Student: The binder covers a surface of a site-specific integrase from Eubacteriales, made up of its N-terminal stretch, several loops and neighboring helices.
The target sequence is MSTIKYLTKQELKALFKAIEKDSSKYKERNEALIKISYYCALRVSEAVNLEKEYYNKESSQIYCKRLKGSLNNTLRIVDKDVLRAFNRHYRNCGDSKYIFLSRLGTPLSRKTVDIIFKRYCEVAGIKDKSKWHFHVLKHTRAVDLAEEGLDLKEIQYWLGHKEISNTQIYFEFTTAQQNHLYRKLEKEVKFL
The starting minibinder, 82 residues long, is SAADYIAYMLSELKDEEEARSFFARLVSRLRIRTDEDLRSLARMLAQDLENDAEESGESSSSSSGSGGSFLALLREVLRRMQ

Here is the predicted structure of the unmutated complex.
Amino acid sequence: MSTIKYLTKQELKALFKAIEKDSSKYKERNEALIKISYYCALRVSEAVNLEKEYYNKESSQIYCKRLKGSLNNTLRIVDKDVLRAFNRHYRNCGDSKYIFLSRLGTPLSRKTVDIIFKRYCEVAGIKDKSKWHFHVLKHTRAVDLAEEGLDLKEIQYWLGHKEISNTQIYFEFTTAQQNHLYRKLEKEVKFL
Amino acid sequence: SAADYIAYMLSELKDEEEARSFFARLVSRLRIRTDEDLRSLARMLAQDLENDAEESGESSSSSSGSGGSFLALLREVLRRMQ
Repeated sequence: MSTIKYLTKQELKALFKAIEKDSSKYKERNEALIKISYYCALRVSEAVNLEKEYYNKESSQIYCKRLKGSLNNTLRIVDKDVLRAFNRHYRNCGDSKYIFLSRLGTPLSRKTVDIIFKRYCEVAGIKDKSKWHFHVLKHTRAVDLAEEGLDLKEIQYWLGHKEISNTQIYFEFTTAQQNHLYRKLEKEVKFL
Repeated sequence: SAADYIAYMLSELKDEEEARSFFARLVSRLRIRTDEDLRSLARMLAQDLENDAEESGESSSSSSGSGGSFLALLREVLRRMQ
């Protein structure tokens, strides 16, 4: 059966807590990987192919090169927790052009990321094992963006969704539209 | 009307509570009311589900077979709304 799954707020919090408790030497890499992938709504192949040159640290902007059939986009990282975790790893991430590397210095494989994600789901106590798949993060992000007050067009922009119909429709967000979107997200960000 | 298709979707998903909950929350939060909005949401969700299947390596065998599957239902509604 083709079904759609997403994490509840409690499950997502538990997942992040499980990552934060990780004592392995890969904790910083894994935390950055999962948090940026959730935030930017990345599929696993998009996440493992992130390159250092896609990220502008001074502006906290990341270019998301999306799979065929989607639109590439650049997103601002305004969530302080995501930004802190990503920057910590980015400063220390090896000599490769890729941000997320295996212990051998090669890009993480999609299979390895799925294994990593499943382990955190288990530690987090997420009971529904059908949710133990990386793409569930993208579905969860879509629900959470709607809960934060984004409208359909803003979510489609964020996810890189290409709107294709009998007539070709191009979606571009102006700077003003982007500022409006990020103002909504900043209002929902909780400070510690 | 969009309301009729939304009610149809929710009724057909009665045995797939996670998919039903997901769809209901998006429709409510995004205030999906027009046929245009529902078509756009359904296209986005169908594309995501097709991509999920491709990523897992299951796309060729399961995309069309289930009478209660969320993807099949989205495709049916899109076809009827044309």

Tutor: Its second and third helices make most of the contacts. All structures and binding effects here are computed, and only experiments could confirm them.

Student: What does the first round, R25N/D52F/L71I, do?

Tutor: It is predicted to be very harmful. Binder R25 starts out salt-bridged to target E147, and binder D52 to target R43, while L71 has no steady contact. Losing those charges may matter, but the variant has no reliable pose, and no substitution can be singled out.

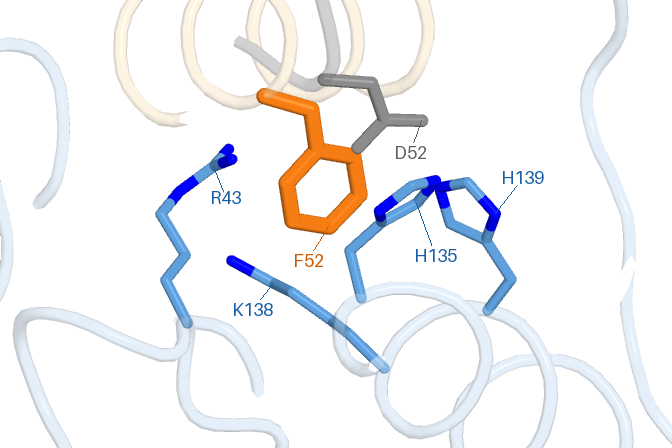
Binder substitution D52F, with the old side chain gray, the new one orange, and target R43, H135, K138 and H139 blue. Throughout, dashed lines are the polar contacts of just the one model drawn; the text follows the consensus of the predictions, so the two can differ.

Student: And Q47E, in the third helix?

Tutor: Predicted affinity decreases. Glutamine hydrogen-bonds to target H161 and the backbone of target G69, and glutamate keeps only the H161 bond. The likely reason is that a carboxylate, unlike an amide, cannot donate a hydrogen bond.

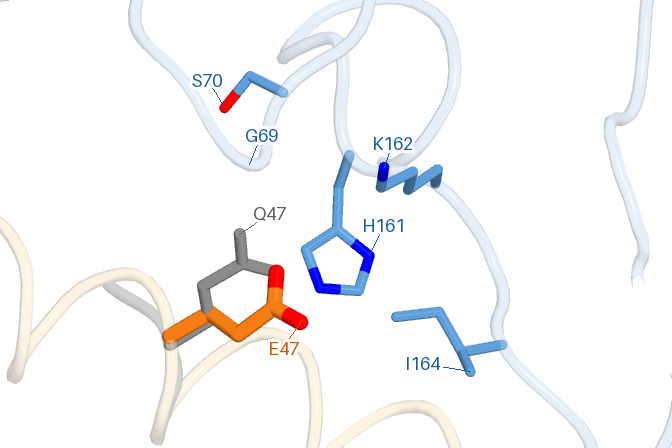
Q47E near target G69, H161 and K162.

Student: How about L41N?

Tutor: It scores far below the starting design, with no dependable pose. The leucine only grazes target L152, so contacts explain little. Perhaps a polar residue here unsettles the binder's own helix packing.

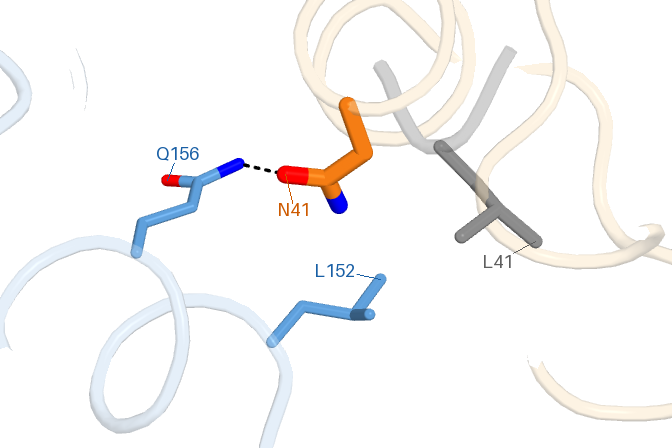
L41N beside target L152 and Q156.

Student: What happens with E55L?

Tutor: It is predicted to weaken binding greatly. Binder E55 lies against target R43 and forms a salt bridge with it. The new pose is uncertain, but leucine probably suits this polar patch poorly, having neither charge nor a hydrogen-bonding side chain.

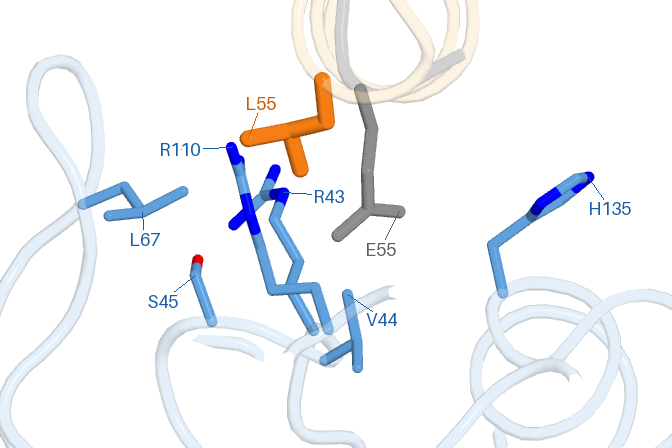
E55L near target R43, V44, S45 and R110.

Student: And E18D, in the second helix?

Tutor: That is predicted to be helpful, and it becomes the working design. Both acids rest against target K5, near the like-charged D128, but aspartate trades a salt bridge with target K131 for one with K5. The shorter reach may suit that lysine. Binder E55 also gains a hydrogen bond to the backbone of target S45.

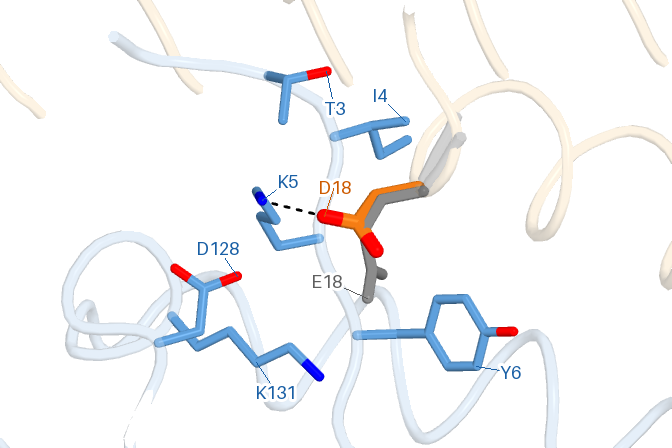
E18D among target K5, D128 and K131.

Student: What does S56D do on top of that?

Tutor: It is predicted to be harmless, with no real gain, so serine stays. Serine has no steady contact, whereas aspartate hydrogen-bonds to target H135. Binder E55 meanwhile loses its bonds to target S45, which may cancel the benefit.

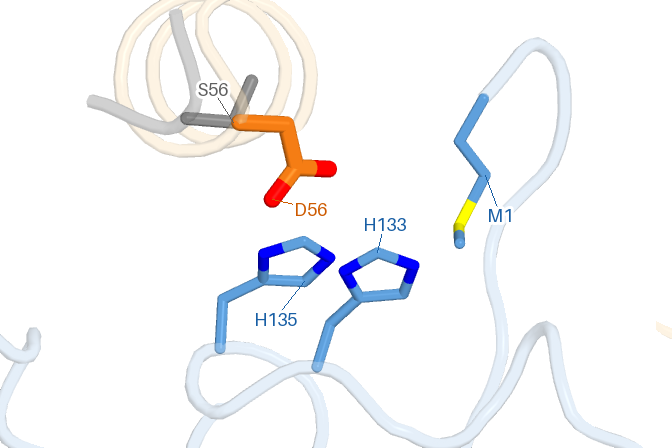
S56D near target H133 and H135.

Student: And M44Q?

Tutor: It scores below the working design. Binder M44 nestles against target I155, Q156 and H161. Glutamine stays against H161 and hydrogen-bonds to Q156, but leaves I155. Elsewhere, binder D37 meets target L152 and binder E55 lets go of target S45. I infer that nonpolar packing is worth more here than the new bond.

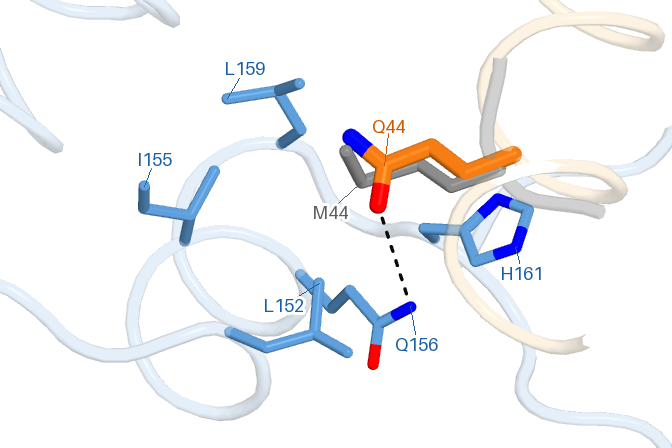
M44Q beside target I155, Q156 and H161.

Student: What about N51K/D52H/G67A?

Tutor: Predicted affinity increases, and all three join E18D in the working design. Like asparagine, binder K51 lies against target R43, but it also reaches target G69 and hydrogen-bonds to the backbone of K68. Binder H52 keeps packing against target H135, giving up aspartate's links to R43 and H139. In the binder's loop, A67 just brushes target M1, where glycine had a backbone bond to target S2.

Student: Does anything else shift?

Tutor: Binder D48 gains contacts with target H135 and K138, and binder S40 a backbone bond to target Q156. Binder E55 leaves target R43, and binder L49 leaves target I4. The rearrangement seems favorable overall, but no single substitution can take the credit.

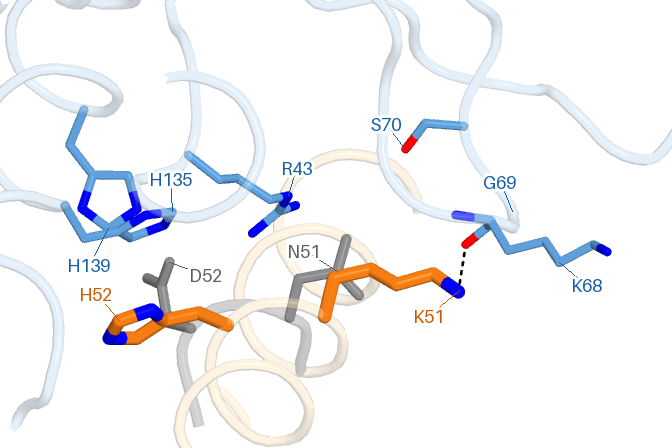
N51K and D52H near target R43, K68, G69, H135 and H139.

Student: How does A19T fare?

Tutor: It is predicted to weaken binding. Alanine hardly meets target I4, while threonine packs against it and bonds to its backbone. However, binder S40 loses its backbone bond to target Q156, so the added bulk may nudge the binder out of position.

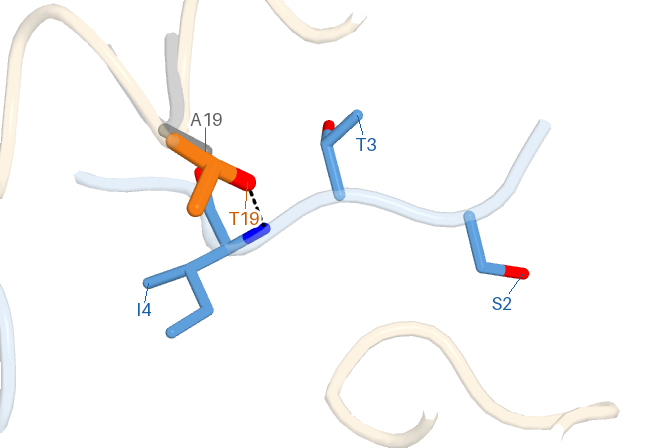
A19T beside target S2, T3 and I4.

Student: What does S56D do in this working design?

Tutor: Here it scores far below. Aspartate replaces a serine without steady contacts and only skims target R110. Binder H52 gains a hydrogen bond to target H135 as D48 loses its own, binder E55 returns to target R43, and the S40 backbone bond goes. The effect of this acid appears to depend on its neighbors.

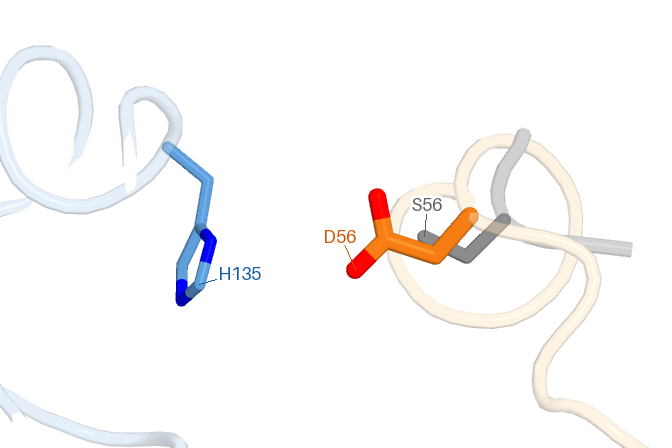
S56D near target H135.

Student: And S21D/R29A/S56D?

Tutor: The combination is predicted to be harmful. Binder position 21 still hydrogen-bonds to target Y6, position 29 still touches target A146 and E147, and position 56 has no steady partner. The S40 backbone bond is lost again, but the contacts don't explain why the drop is smaller than with S56D alone.

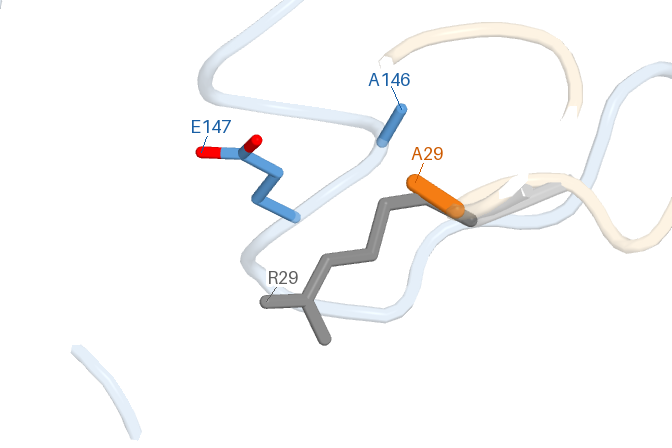
R29A beside target A146 and E147.

Student: What comes of A19Q/L30W/E58P?

Tutor: Predicted affinity decreases sharply, and no trustworthy pose emerges. Binder L30 normally sits among target A146, D151, L152 and I155, while A19 has little contact and E58 nothing steady. Tryptophan may crowd that patch, or proline may disrupt the third helix, but the effects can't be separated.

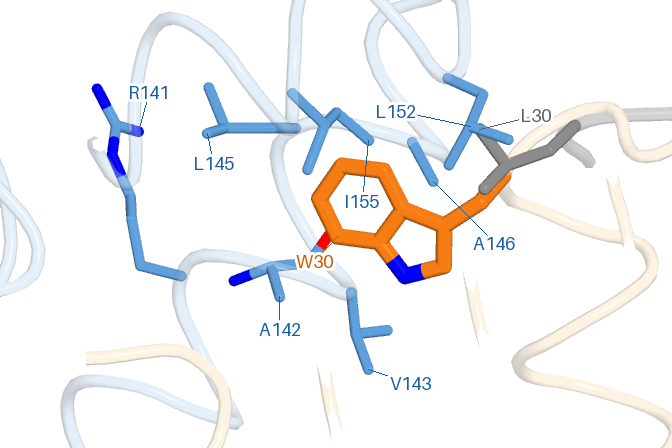
L30W, laid onto the earlier design's pose, near target A146, L152 and I155.

Student: And A19T/R29A/D37Q?

Tutor: It scores far below the working design. Binder T19 again bonds to the backbone of target I4, and positions 29 and 37 keep their partners. Binder L45 and L49 settle against I4, while the S40 backbone bond disappears. These small shifts don't account for so large a drop.

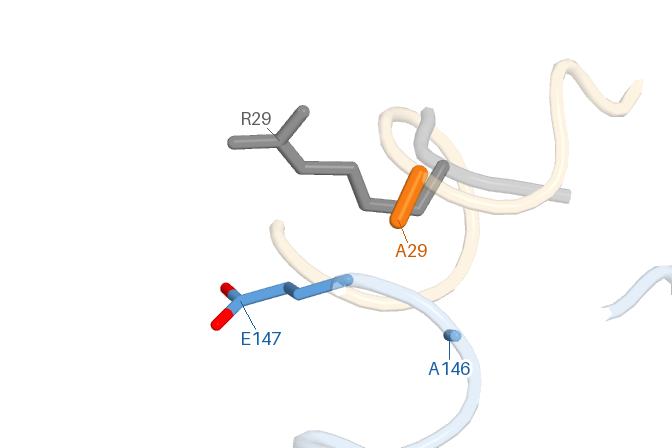
R29A next to target A146 and E147.

Student: How about D18Q/I32T/F70M?

Tutor: It is predicted to be very harmful, leaving the pose unresolved. In the working design, binder D18 pairs with both target K5 and K131, F70 rests on target I4, and I32 grazes target L152. Glutamine cannot form those salt bridges, though the other substitutions may contribute too.

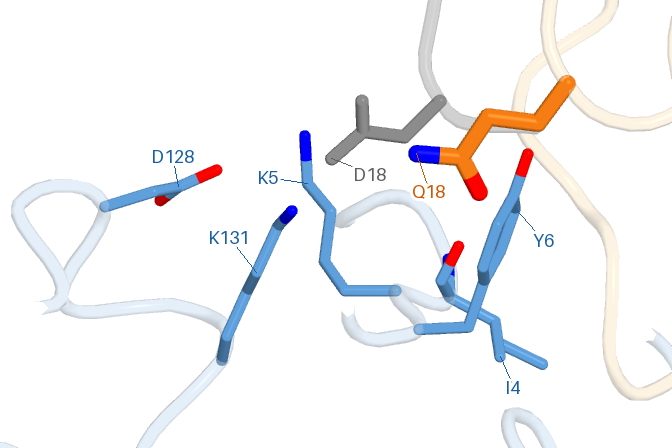
D18Q among target K5, D128 and K131.

Student: What does L49T/K51Y/S69M do?

Tutor: It is predicted to weaken binding severely, again without a reliable pose. Binder L49 and S69 have only glancing contacts, with target H139 and S2 respectively. A rigid tyrosine might not reach the backbone of target K68 as binder K51 does, but that is only one possible cause.

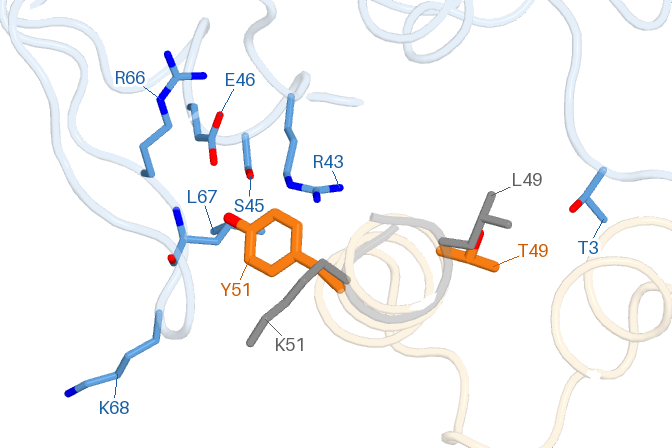
K51Y and L49T, laid onto the earlier design's pose, near target R43, L67 and K68.

Student: And D48E?

Tutor: Predicted affinity decreases steeply. Binder D48 salt-bridges to target R43, hydrogen-bonds to H135 and H139, and lies against K138. The variant can't be placed with confidence, but since the charge is unchanged, the extra methylene probably spoils a close fit.

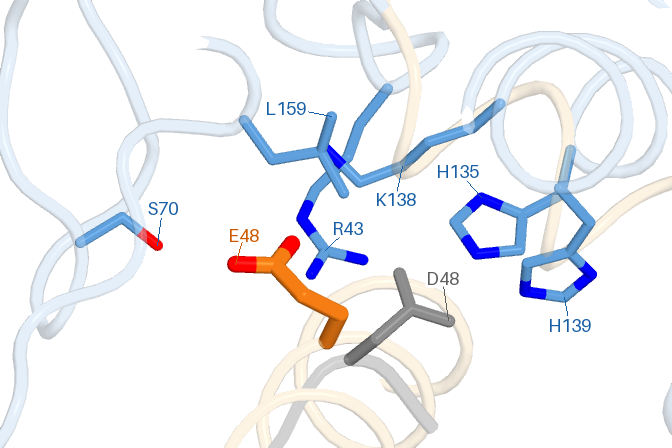
D48E, laid onto the earlier design's pose, among target R43, H135, K138 and H139.

Student: What about S66L, in the binder's loop?

Tutor: It scores far below the working design and has no dependable pose. The serine has no steady target contact at this stage, so the interface offers no explanation. Leucine might alter how the flexible loop sits.

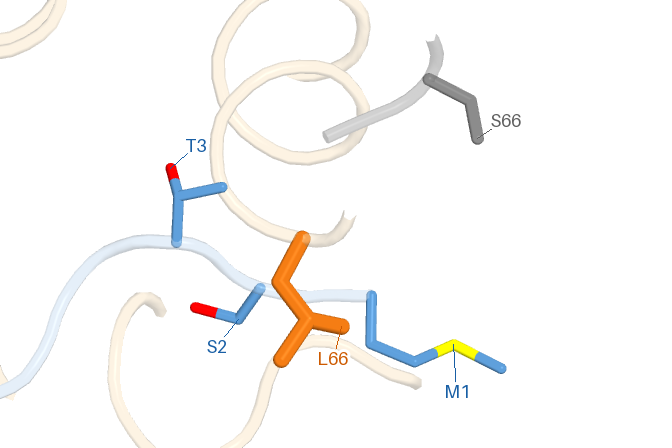
S66L, laid onto the earlier design's pose, near target M1, S2 and T3.

Student: And K51A/H52D/A67G?

Tutor: That is predicted to be harmful. Binder A51 still touches target R43 but loses K68 and G69, and binder G67 has no steady contact. Binder D52 regains its links to target R43 and H139, and binder E55 its salt bridge, while binder D48 loses target H135 and K138. Restored salt bridges apparently don't offset the losses, though the substitutions again act together.

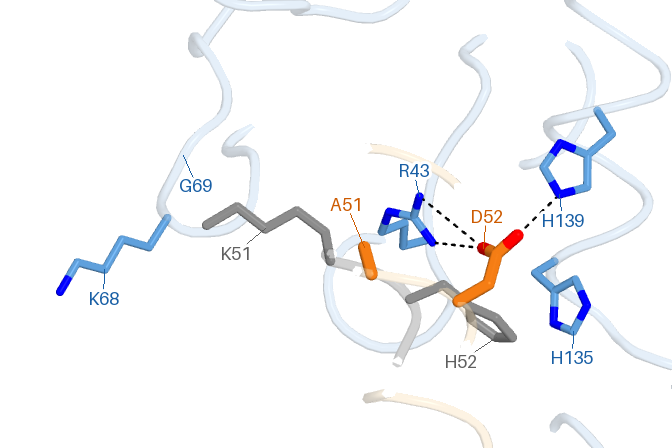
H52D and K51A near target R43, K68, G69, H135 and H139.

Student: Which design comes out best overall?

Tutor: The one carrying E18D/N51K/D52H/G67A, which scores far above the start and has a confidently predicted interface.
Its sequence is SAADYIAYMLSELKDEEDARSFFARLVSRLRIRTDEDLRSLARMLAQDLEKHAEESGESSSSSSGSAGSFLALLREVLRRMQ

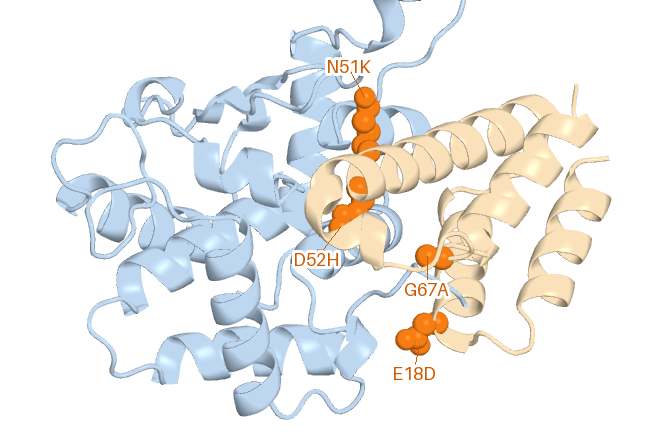
The final complex, with the target pale blue, the binder pale orange and side chains that differ from the start as orange spheres.

Student: So what does this target want from a binder?

Tutor: The predictions favor short acids in two places: binder D18 by target K5 and K131, and binder D48 among target R43, H135, K138 and H139. They favor methionine at binder 44 against target I155, an amide at 47 by target H161, and glutamate at 55, which ends up bonding to target S45. Binder K51, reaching the backbone of target K68, is favored as a set with H52 and A67.

Nonpolar packing also comes from binder F22 on target I4, Y6, H139 and V143, binder L30 and L41 around target L152, and binder F70 on I4. Binder R25 and R43 supply salt bridges to target E147 and E163. Of these, only L41 is varied alone.

The predictions argue against lengthening binder D48, making 41 or 44 polar, placing leucine at 55 or 66, enlarging A19, or adding an acid at 47 or, in the final design, at 56. A new hydrogen bond is not favored in itself, since it can come at the cost of contacts elsewhere.